# Reshaping a helical minibinder against an ArsR family regulator

The starting design was a 71-residue minibinder with three helices, two of which lay across a largely helical face of its target, an ArsR family transcriptional regulator from the Terrabacteria group. All structures and binding outcomes here were computed, and none was measured.

Target sequence: MHKDEAARGFAILANPNRVKICKMLYNKGDLSYDELHAIFEDEKALKDDLRTLIEGGFVVVIDKYSLRKGYVDSLMNFIKTPCGCTK

Starting design: SEEVLKEIFRIFYIFAKANGSDPIDAFRELLEFIKVVSGDLSEELERRLIRMMERVEEELEEEEEEEEEEQ

Computed backbone of the complex, before any changes:
Amino acid sequence: MHKDEAARGFAILANPNRVKICKMLYNKGDLSYDELHAIFEDEKALKDDLRTLIEGGFVVVIDKYSLRKGYVDSLMNFIKTPCGCTK
Amino acid sequence: SEEVLKEIFRIFYIFAKANGSDPIDAFRELLEFIKVVSGDLSEELERRLIRMMERVEEELEEEEEEEEEEQ
């Protein structure tokens, strides 16, 4: 993962509500919009956050909203490496 | 690298402030998400990441003070 991609990804997660959405999709699996709205009451905020997460590559929508776990793993591994100091 | 991570954390700080969030609280929420996804984040690594974010905060607050003094 390129550093510019990582920076954009972490900037998206600088919003705690977006982090909470990602955690919900990770913990509960794929969720429909109605299931997400049952958890996140502010519909305008939810729609804006979901749009941002989809455009940012965190979430895909086929039948339900799914977390792109491979992308998330790559982003998290970017800062977990103890040898992140190698460069 | 440490320098690359500091630049990423500076950007994180700026976006958290723009969202109306406290940057350190937002960063702690991010670390909790990392623990959920990865199953574990060593206490040593977590402390180092928090210290780096705190240094970034100090640097950015110092830059704000310098700008105020120039006015």

On the binder's first helix, Leu5, Ile8, Phe9 and Phe12 covered a hydrophobic patch around target Phe10, Ala14, Phe78 and Ile79. On the second, Leu30 met target Phe10 and Leu13, while Phe33 sat among target Leu13, Val19, Cys22, Lys23 and Val72. Binder Glu29 formed a salt bridge with target Lys23. The third helix reached target Ile79 and Lys80. This design served as the first lead.

## Trial 1: Val36 to Glu

Swapping binder Val36 to Glu left computed binding about the same. On the second helix, valine had rested against target Tyr26. Glutamate instead made a backbone hydrogen bond with Tyr26 and a hydrogen bond to target Asn27, apparently an even trade. The swap was not kept.

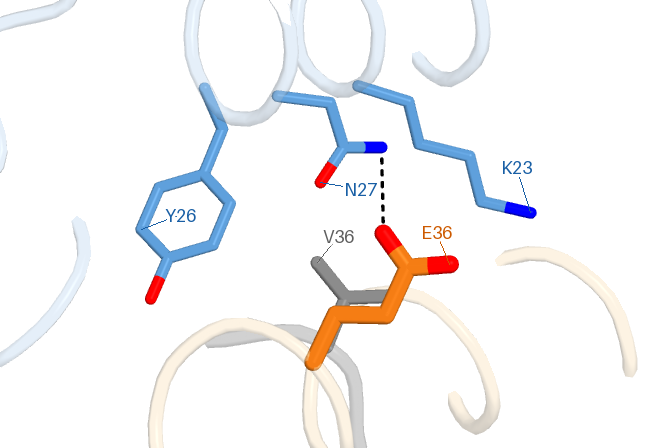
Val36 to Glu near target Lys23, Tyr26 and Asn27, with the old side chain gray, the new one orange and target residues blue. Here and below, any dashes link polar atoms that lie close in one sampled model; only those that persist from model to model count as bonds in the text.

## Trial 2: Asn19 to Ser

Changing binder Asn19 to Ser made little difference to the model, and the lead stood. Asparagine, at the end of the first helix, had leaned on target Asn15. The shorter serine only grazed Ala14 and Asn15, suggesting that the original contact contributed little.

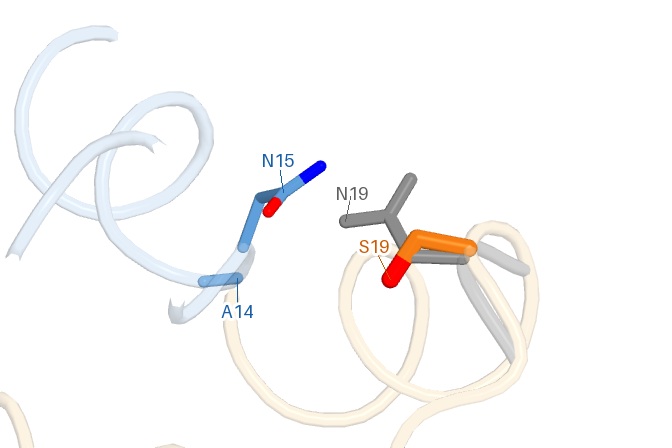
Asn19 to Ser beside target Ala14 and Asn15.

## Trial 3: Leu45 to Met

With binder Leu45 swapped to Met, the modelled interaction held steady. Leucine on the third helix had lain against target Lys80, which the more flexible methionine only brushed. Leucine stayed.

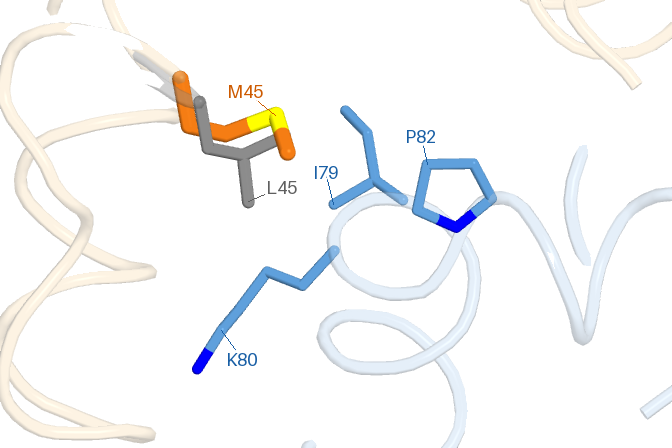
Leu45 to Met near target Ile79, Lys80 and Pro82.

## Trial 4: Phe33 to Leu

Binder Phe33 to Leu was neither favored nor disfavored by the calculation, and was set aside. Leucine kept contact with target Val19, Cys22 and Lys23, lost Leu13 and Val72, and picked up Met76. A smaller hydrophobic side chain seemed able to stand in for the ring.

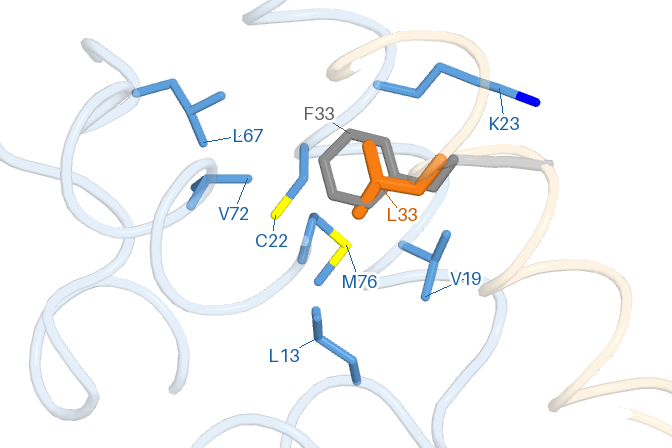
Phe33 to Leu among target Leu13, Val19, Cys22, Lys23, Val72 and Met76.

## Trial 5: Asn19 to Glu, Val37 to Gly, Leu41 to Gln

When binder Asn19 went to Glu, Val37 to Gly and Leu41 to Gln, computed binding went down, and the lead was unchanged. Glu19 gained a hydrogen bond to target Asn15 and a salt bridge with Arg18. However, Gly37 lost valine's contacts with target Tyr26 and Val72, and Gln41 lost a faint loop contact with target Lys80. Glycine removes hydrophobic surface and tends to loosen helices, making it a plausible cause, though it was not tested alone.

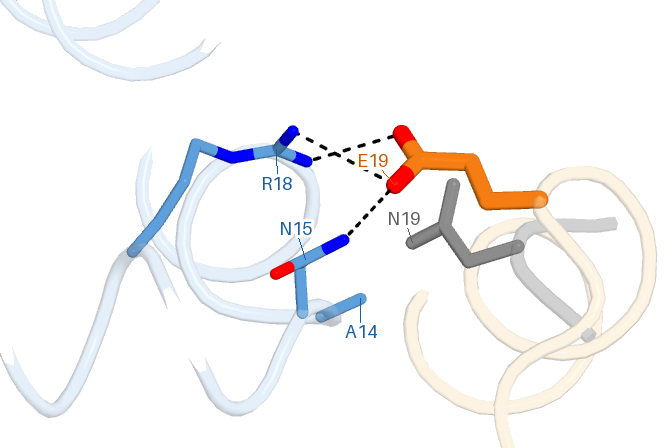
Asn19 to Glu beside target Ala14, Asn15 and Arg18.

## Trial 6: Ala26 to Gly, Glu32 to Arg, Phe33 to His

Swapping Ala26 to Gly, Glu32 to Arg and Phe33 to His made the binder far less likely to bind, by the model. Ala26 had touched target Pro16, and Glu32 had skimmed target Lys23. The variant could not be placed reliably, so its contacts were unknown. Polar histidine may have suited phenylalanine's hydrophobic site poorly, but any of the three could have contributed. All were dropped.

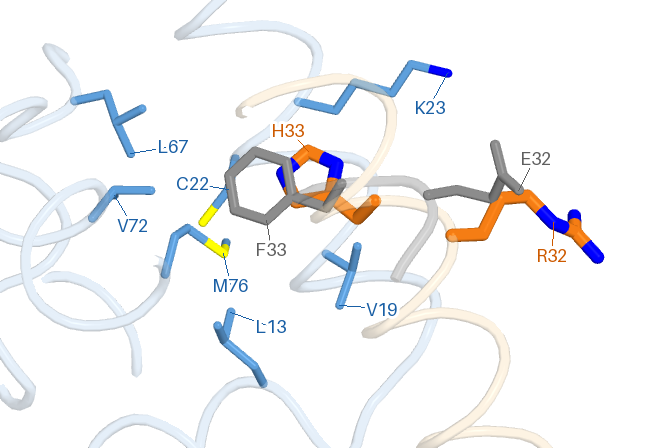
Phe33 to His and Glu32 to Arg, with target residues including Val19, Cys22 and Lys23.

## Trial 7: Ile34 to Lys

Computed binding hardly moved when binder Ile34 became Lys, so the lead remained. Isoleucine had contacted target Met76, Ile79 and Lys80. Lysine lay along Met76 and Ile79 and hydrogen-bonded to their backbones, as its long carbon chain and charged tip allow. Elsewhere, the binder gained contacts with those same two residues but lost others with target Asn15 and Pro16.

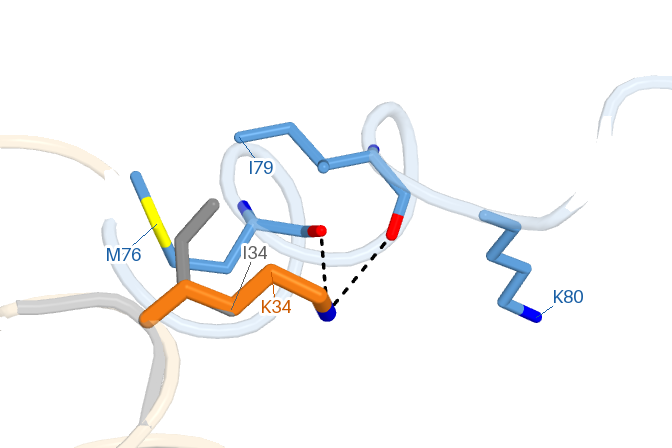
Ile34 to Lys beside target Met76, Ile79 and Lys80.

## Trial 8: Phe12 to Tyr, Ala16 to Phe, Ser38 to Trp

With binder Phe12 changed to Tyr, Ala16 to Phe and Ser38 to Trp, the modelled interaction got much weaker. Tyr12 still met target Phe10 and Ala14. Phe16 spread over target Ala14, Asn15 and Pro16, where alanine had only grazed Ala14. Trp38 touched target Met76 and Lys80 but lacked serine's hydrogen bond to Lys80. Binder Asn19, Ser21 and Ala26 all lost contacts, suggesting that the added bulk pushed their region away. None of the swaps was kept.

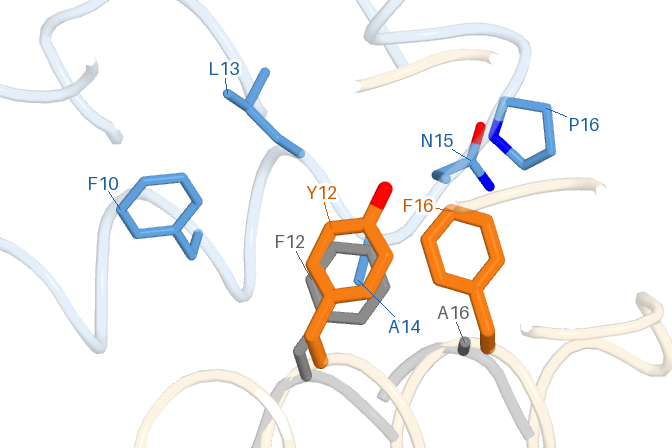
Phe12 to Tyr and Ala16 to Phe near target Phe10, Ala14, Asn15 and Pro16.

## Trial 9: Ala16 to Trp

On its own, binder Ala16 to Trp was strongly disfavored by the calculation and was discarded. Alanine on the first helix had sat just within reach of target Ala14, and with tryptophan the model found no dependable arrangement. There was probably too little room for a large ring, which would also fit the result with Phe16.

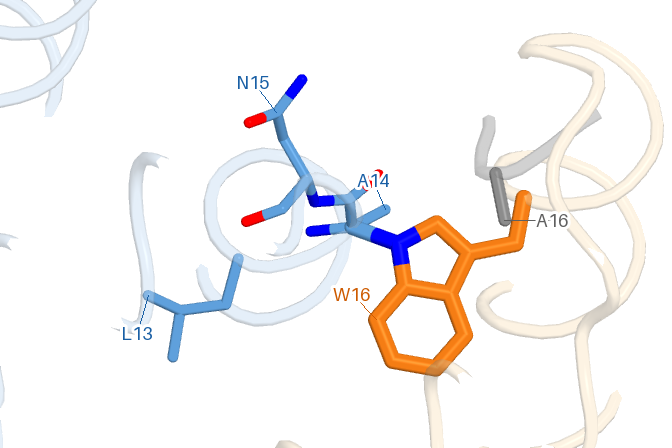
Ala16 to Trp with target Leu13, Ala14 and Asn15.

## Trial 10: Ile11 to Tyr, Phe12 to Ile, Leu45 to Val

The binder swaps Ile11 to Tyr, Phe12 to Ile and Leu45 to Val sent computed binding sharply down and were dropped. Tyr11 made fuller contact with target Ala7, but Ile12 kept only target Phe10, losing Ala14, and Val45 scarcely reached target Lys80. Contacts with target Asn15 and Pro16 also disappeared. Losing the broad Phe12 ring may have unsettled the first helix, although its effect was not isolated.

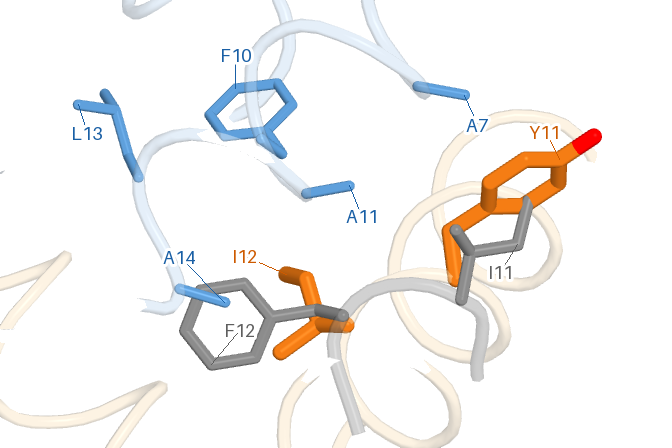
Phe12 to Ile and Ile11 to Tyr near target Ala7, Phe10, Ala11 and Ala14.

## Trial 11: Val4 to Trp, Ala26 to Phe, Phe33 to Glu

After Val4 went to Trp, Ala26 to Phe and Phe33 to Glu, the model judged the binder much less likely to bind. Val4 had contacted target Lys3 and Phe78, and Ala26 target Pro16, but the variant had no trustworthy placement for comparison. Burying a charge in Phe33's hydrophobic site would probably be costly, and the two new rings may have added crowding. The lead stood.

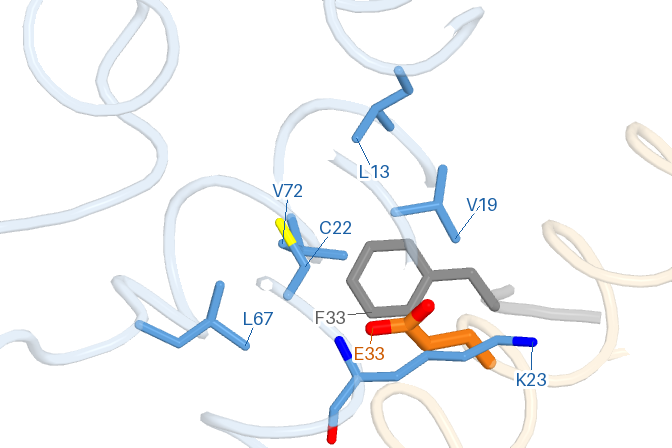
Phe33 to Glu with target Leu13, Val19, Cys22, Lys23, Leu67 and Val72.

## Trial 12: Arg48 to Tyr

Binder Arg48 to Tyr left the modelled interaction essentially unchanged. Arginine on the third helix had made no lasting target contact, and tyrosine only brushed target Pro82. The position seemed peripheral, and arginine stayed.

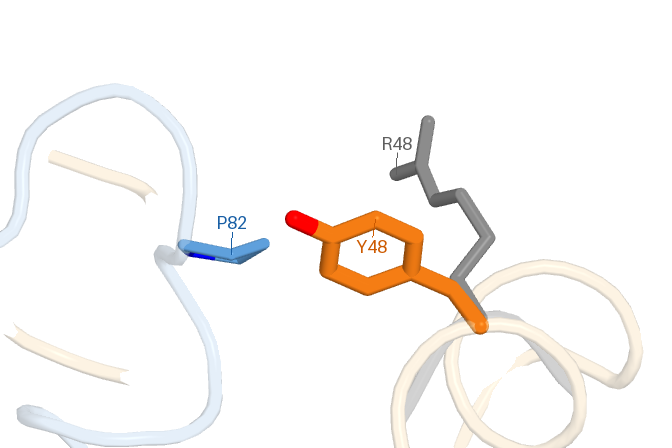
Arg48 to Tyr near target Pro82.

## Trial 13: Ile34 to Leu

Swapping binder Ile34 to Leu made the modelled interaction stronger, and this design became the current lead. Of isoleucine's partners, target Met76, Ile79 and Lys80, leucine kept only Met76. Nearby, binder Phe33 and Val37 reached target Leu67, and Val37 gained a backbone hydrogen bond with target Lys69. Losses included binder Glu29's salt bridge to target Lys23. Leucine branches farther from the backbone and suits helices better than isoleucine, so it may have let the second helix settle differently.

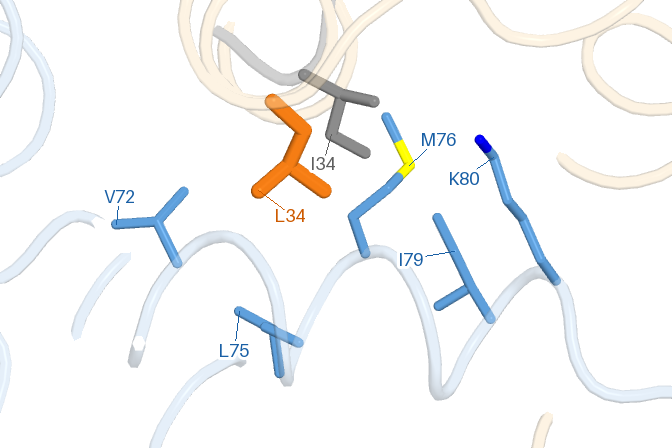
Ile34 to Leu near target Val72, Leu75, Met76, Ile79 and Lys80.

## Trial 14: Asn19 to Gln, Lys35 to Ala, Leu41 to Ala

On the Leu34 lead, Asn19 to Gln, Lys35 to Ala and Leu41 to Ala left computed binding level. Gln19 added a hydrogen bond to target Asn15, Ala35 skimmed target Met76 as lysine had, and Ala41 lost leucine's contacts with target Met76 and Lys80. Gains and losses may have cancelled, and the swaps were not carried forward.

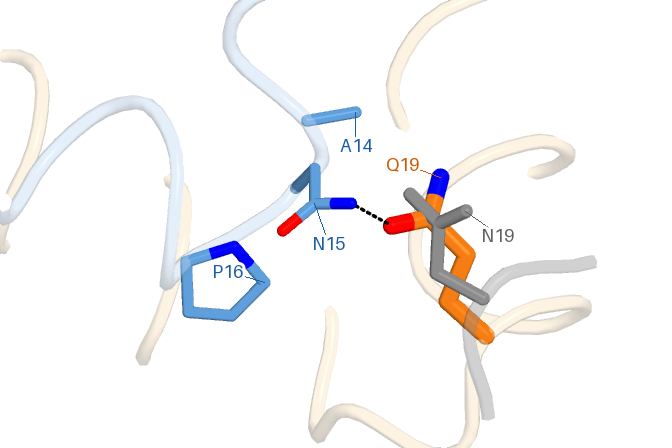
Asn19 to Gln beside target Ala14, Asn15 and Pro16.

## Trial 15: Ala26 to Thr

The calculation was indifferent to binder Ala26 to Thr. The slightly larger threonine turned glancing contacts with target Ala14 and Pro16 into closer ones, while binder Phe33 lost target Leu13. There appeared to be room for modest growth, but alanine stayed.

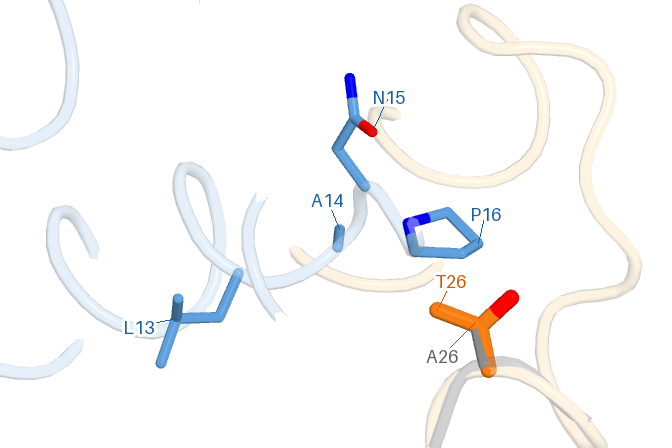
Ala26 to Thr near target Leu13, Ala14, Asn15 and Pro16.

## Trial 16: Glu29 to Leu, Val36 to Glu, Glu63 to Ala

With binder Glu29 swapped to Leu, Val36 to Glu and Glu63 to Ala, computed binding went up, and all three joined Leu34 in the current lead. Leu29 settled against target Pro16 and Val19, nonpolar residues that glutamate had hardly reached. Glu36 kept contact with target Tyr26 and added a salt bridge to Lys23 and a hydrogen bond to Asn27. Binder position 63 made no steady contact either way, and Val37 lost its contact with target Leu67 and its hydrogen bond with Lys69.

Val36 to Glu had been neutral in the starting design, where Glu29 already paired with target Lys23. It may have been more useful with that lysine free, but no single swap could be credited.

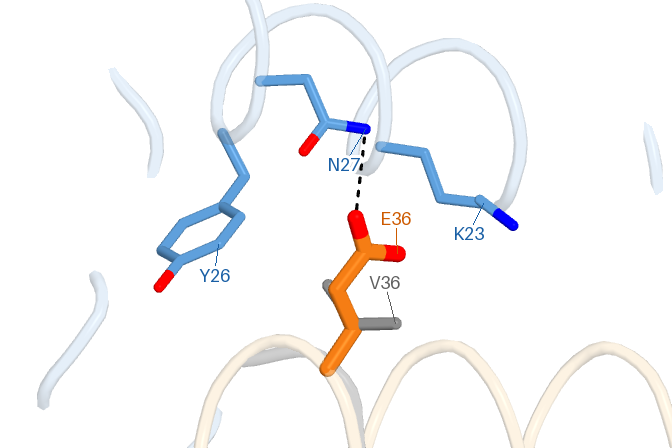
Val36 to Glu beside target Lys23, Tyr26 and Asn27.

## Trial 17: Ala26 to Thr, Ser38 to Asp, Leu45 to Met

Together, binder Ala26 to Thr, Ser38 to Asp and Leu45 to Met weakened the modelled interaction and were dropped. Thr26 met target Ala14, Asn15 and Pro16, while Met45 loosened contact with target Lys80. Asp38 gained a salt bridge to Lys80 but lost the hydrogen bond that serine made to target Asp73 in this lead. Since the other two swaps had been neutral on earlier leads, repulsion between the aspartates was a plausible but unproven cause.

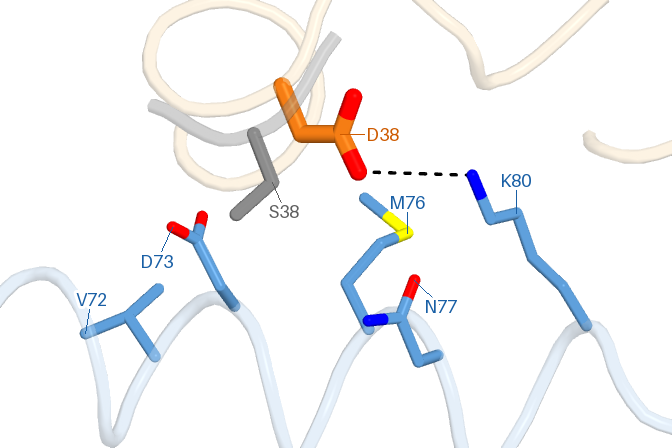
Ser38 to Asp near target Val72, Asp73, Met76, Asn77 and Lys80.

## The final design: Glu29 to Leu, Ile34 to Leu, Val36 to Glu, Glu63 to Ala

The best design came from trial 16. The calculation favored it over the start, and its interface was predicted with confidence.

Final design: SEEVLKEIFRIFYIFAKANGSDPIDAFRLLLEFLKEVSGDLSEELERRLIRMMERVEEELEEAEEEEEEEQ

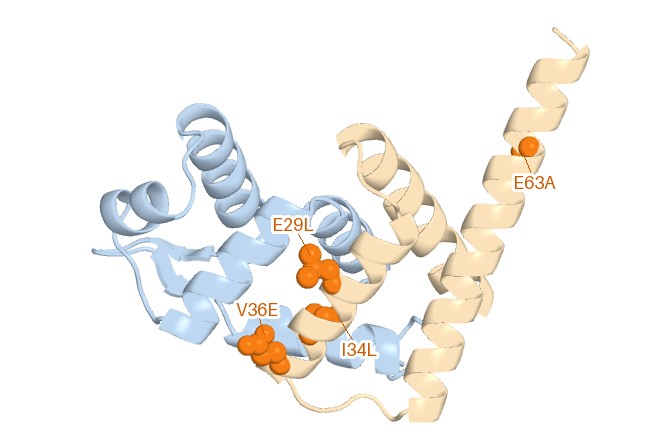
The final complex, with the target pale blue, the binder pale orange and side chains that differ from the start as orange spheres.

## What this target wants

The predictions favor a hydrophobic face built from two helices. Binder Leu5, Ile8, Phe9, Phe12 and Leu30 covered the patch around target Phe10 and Phe78, though only Phe12 was varied, and never alone. Binder position 33 accepted Phe or Leu against target Val19 and Cys22. Leucine at 34, facing target Met76, was the only swap to improve computed binding by itself.

Around that core, the favored combination put binder Leu29 over target Pro16 and Val19, Glu36 beside target Lys23 and Asn27, Val37 against target Tyr26 and Val72, and a small, neutral Ser38 next to target Asp73. Binder positions 19, 45 and 48 tolerated their single swaps without benefit.

The clearest thing to avoid is bulk at binder position 16, opposite target Ala14. Less certainly, because the swaps came in groups, the predictions also argue against polar or charged residues at 33, glycine at 37, aspartate at 38 and replacing Phe12.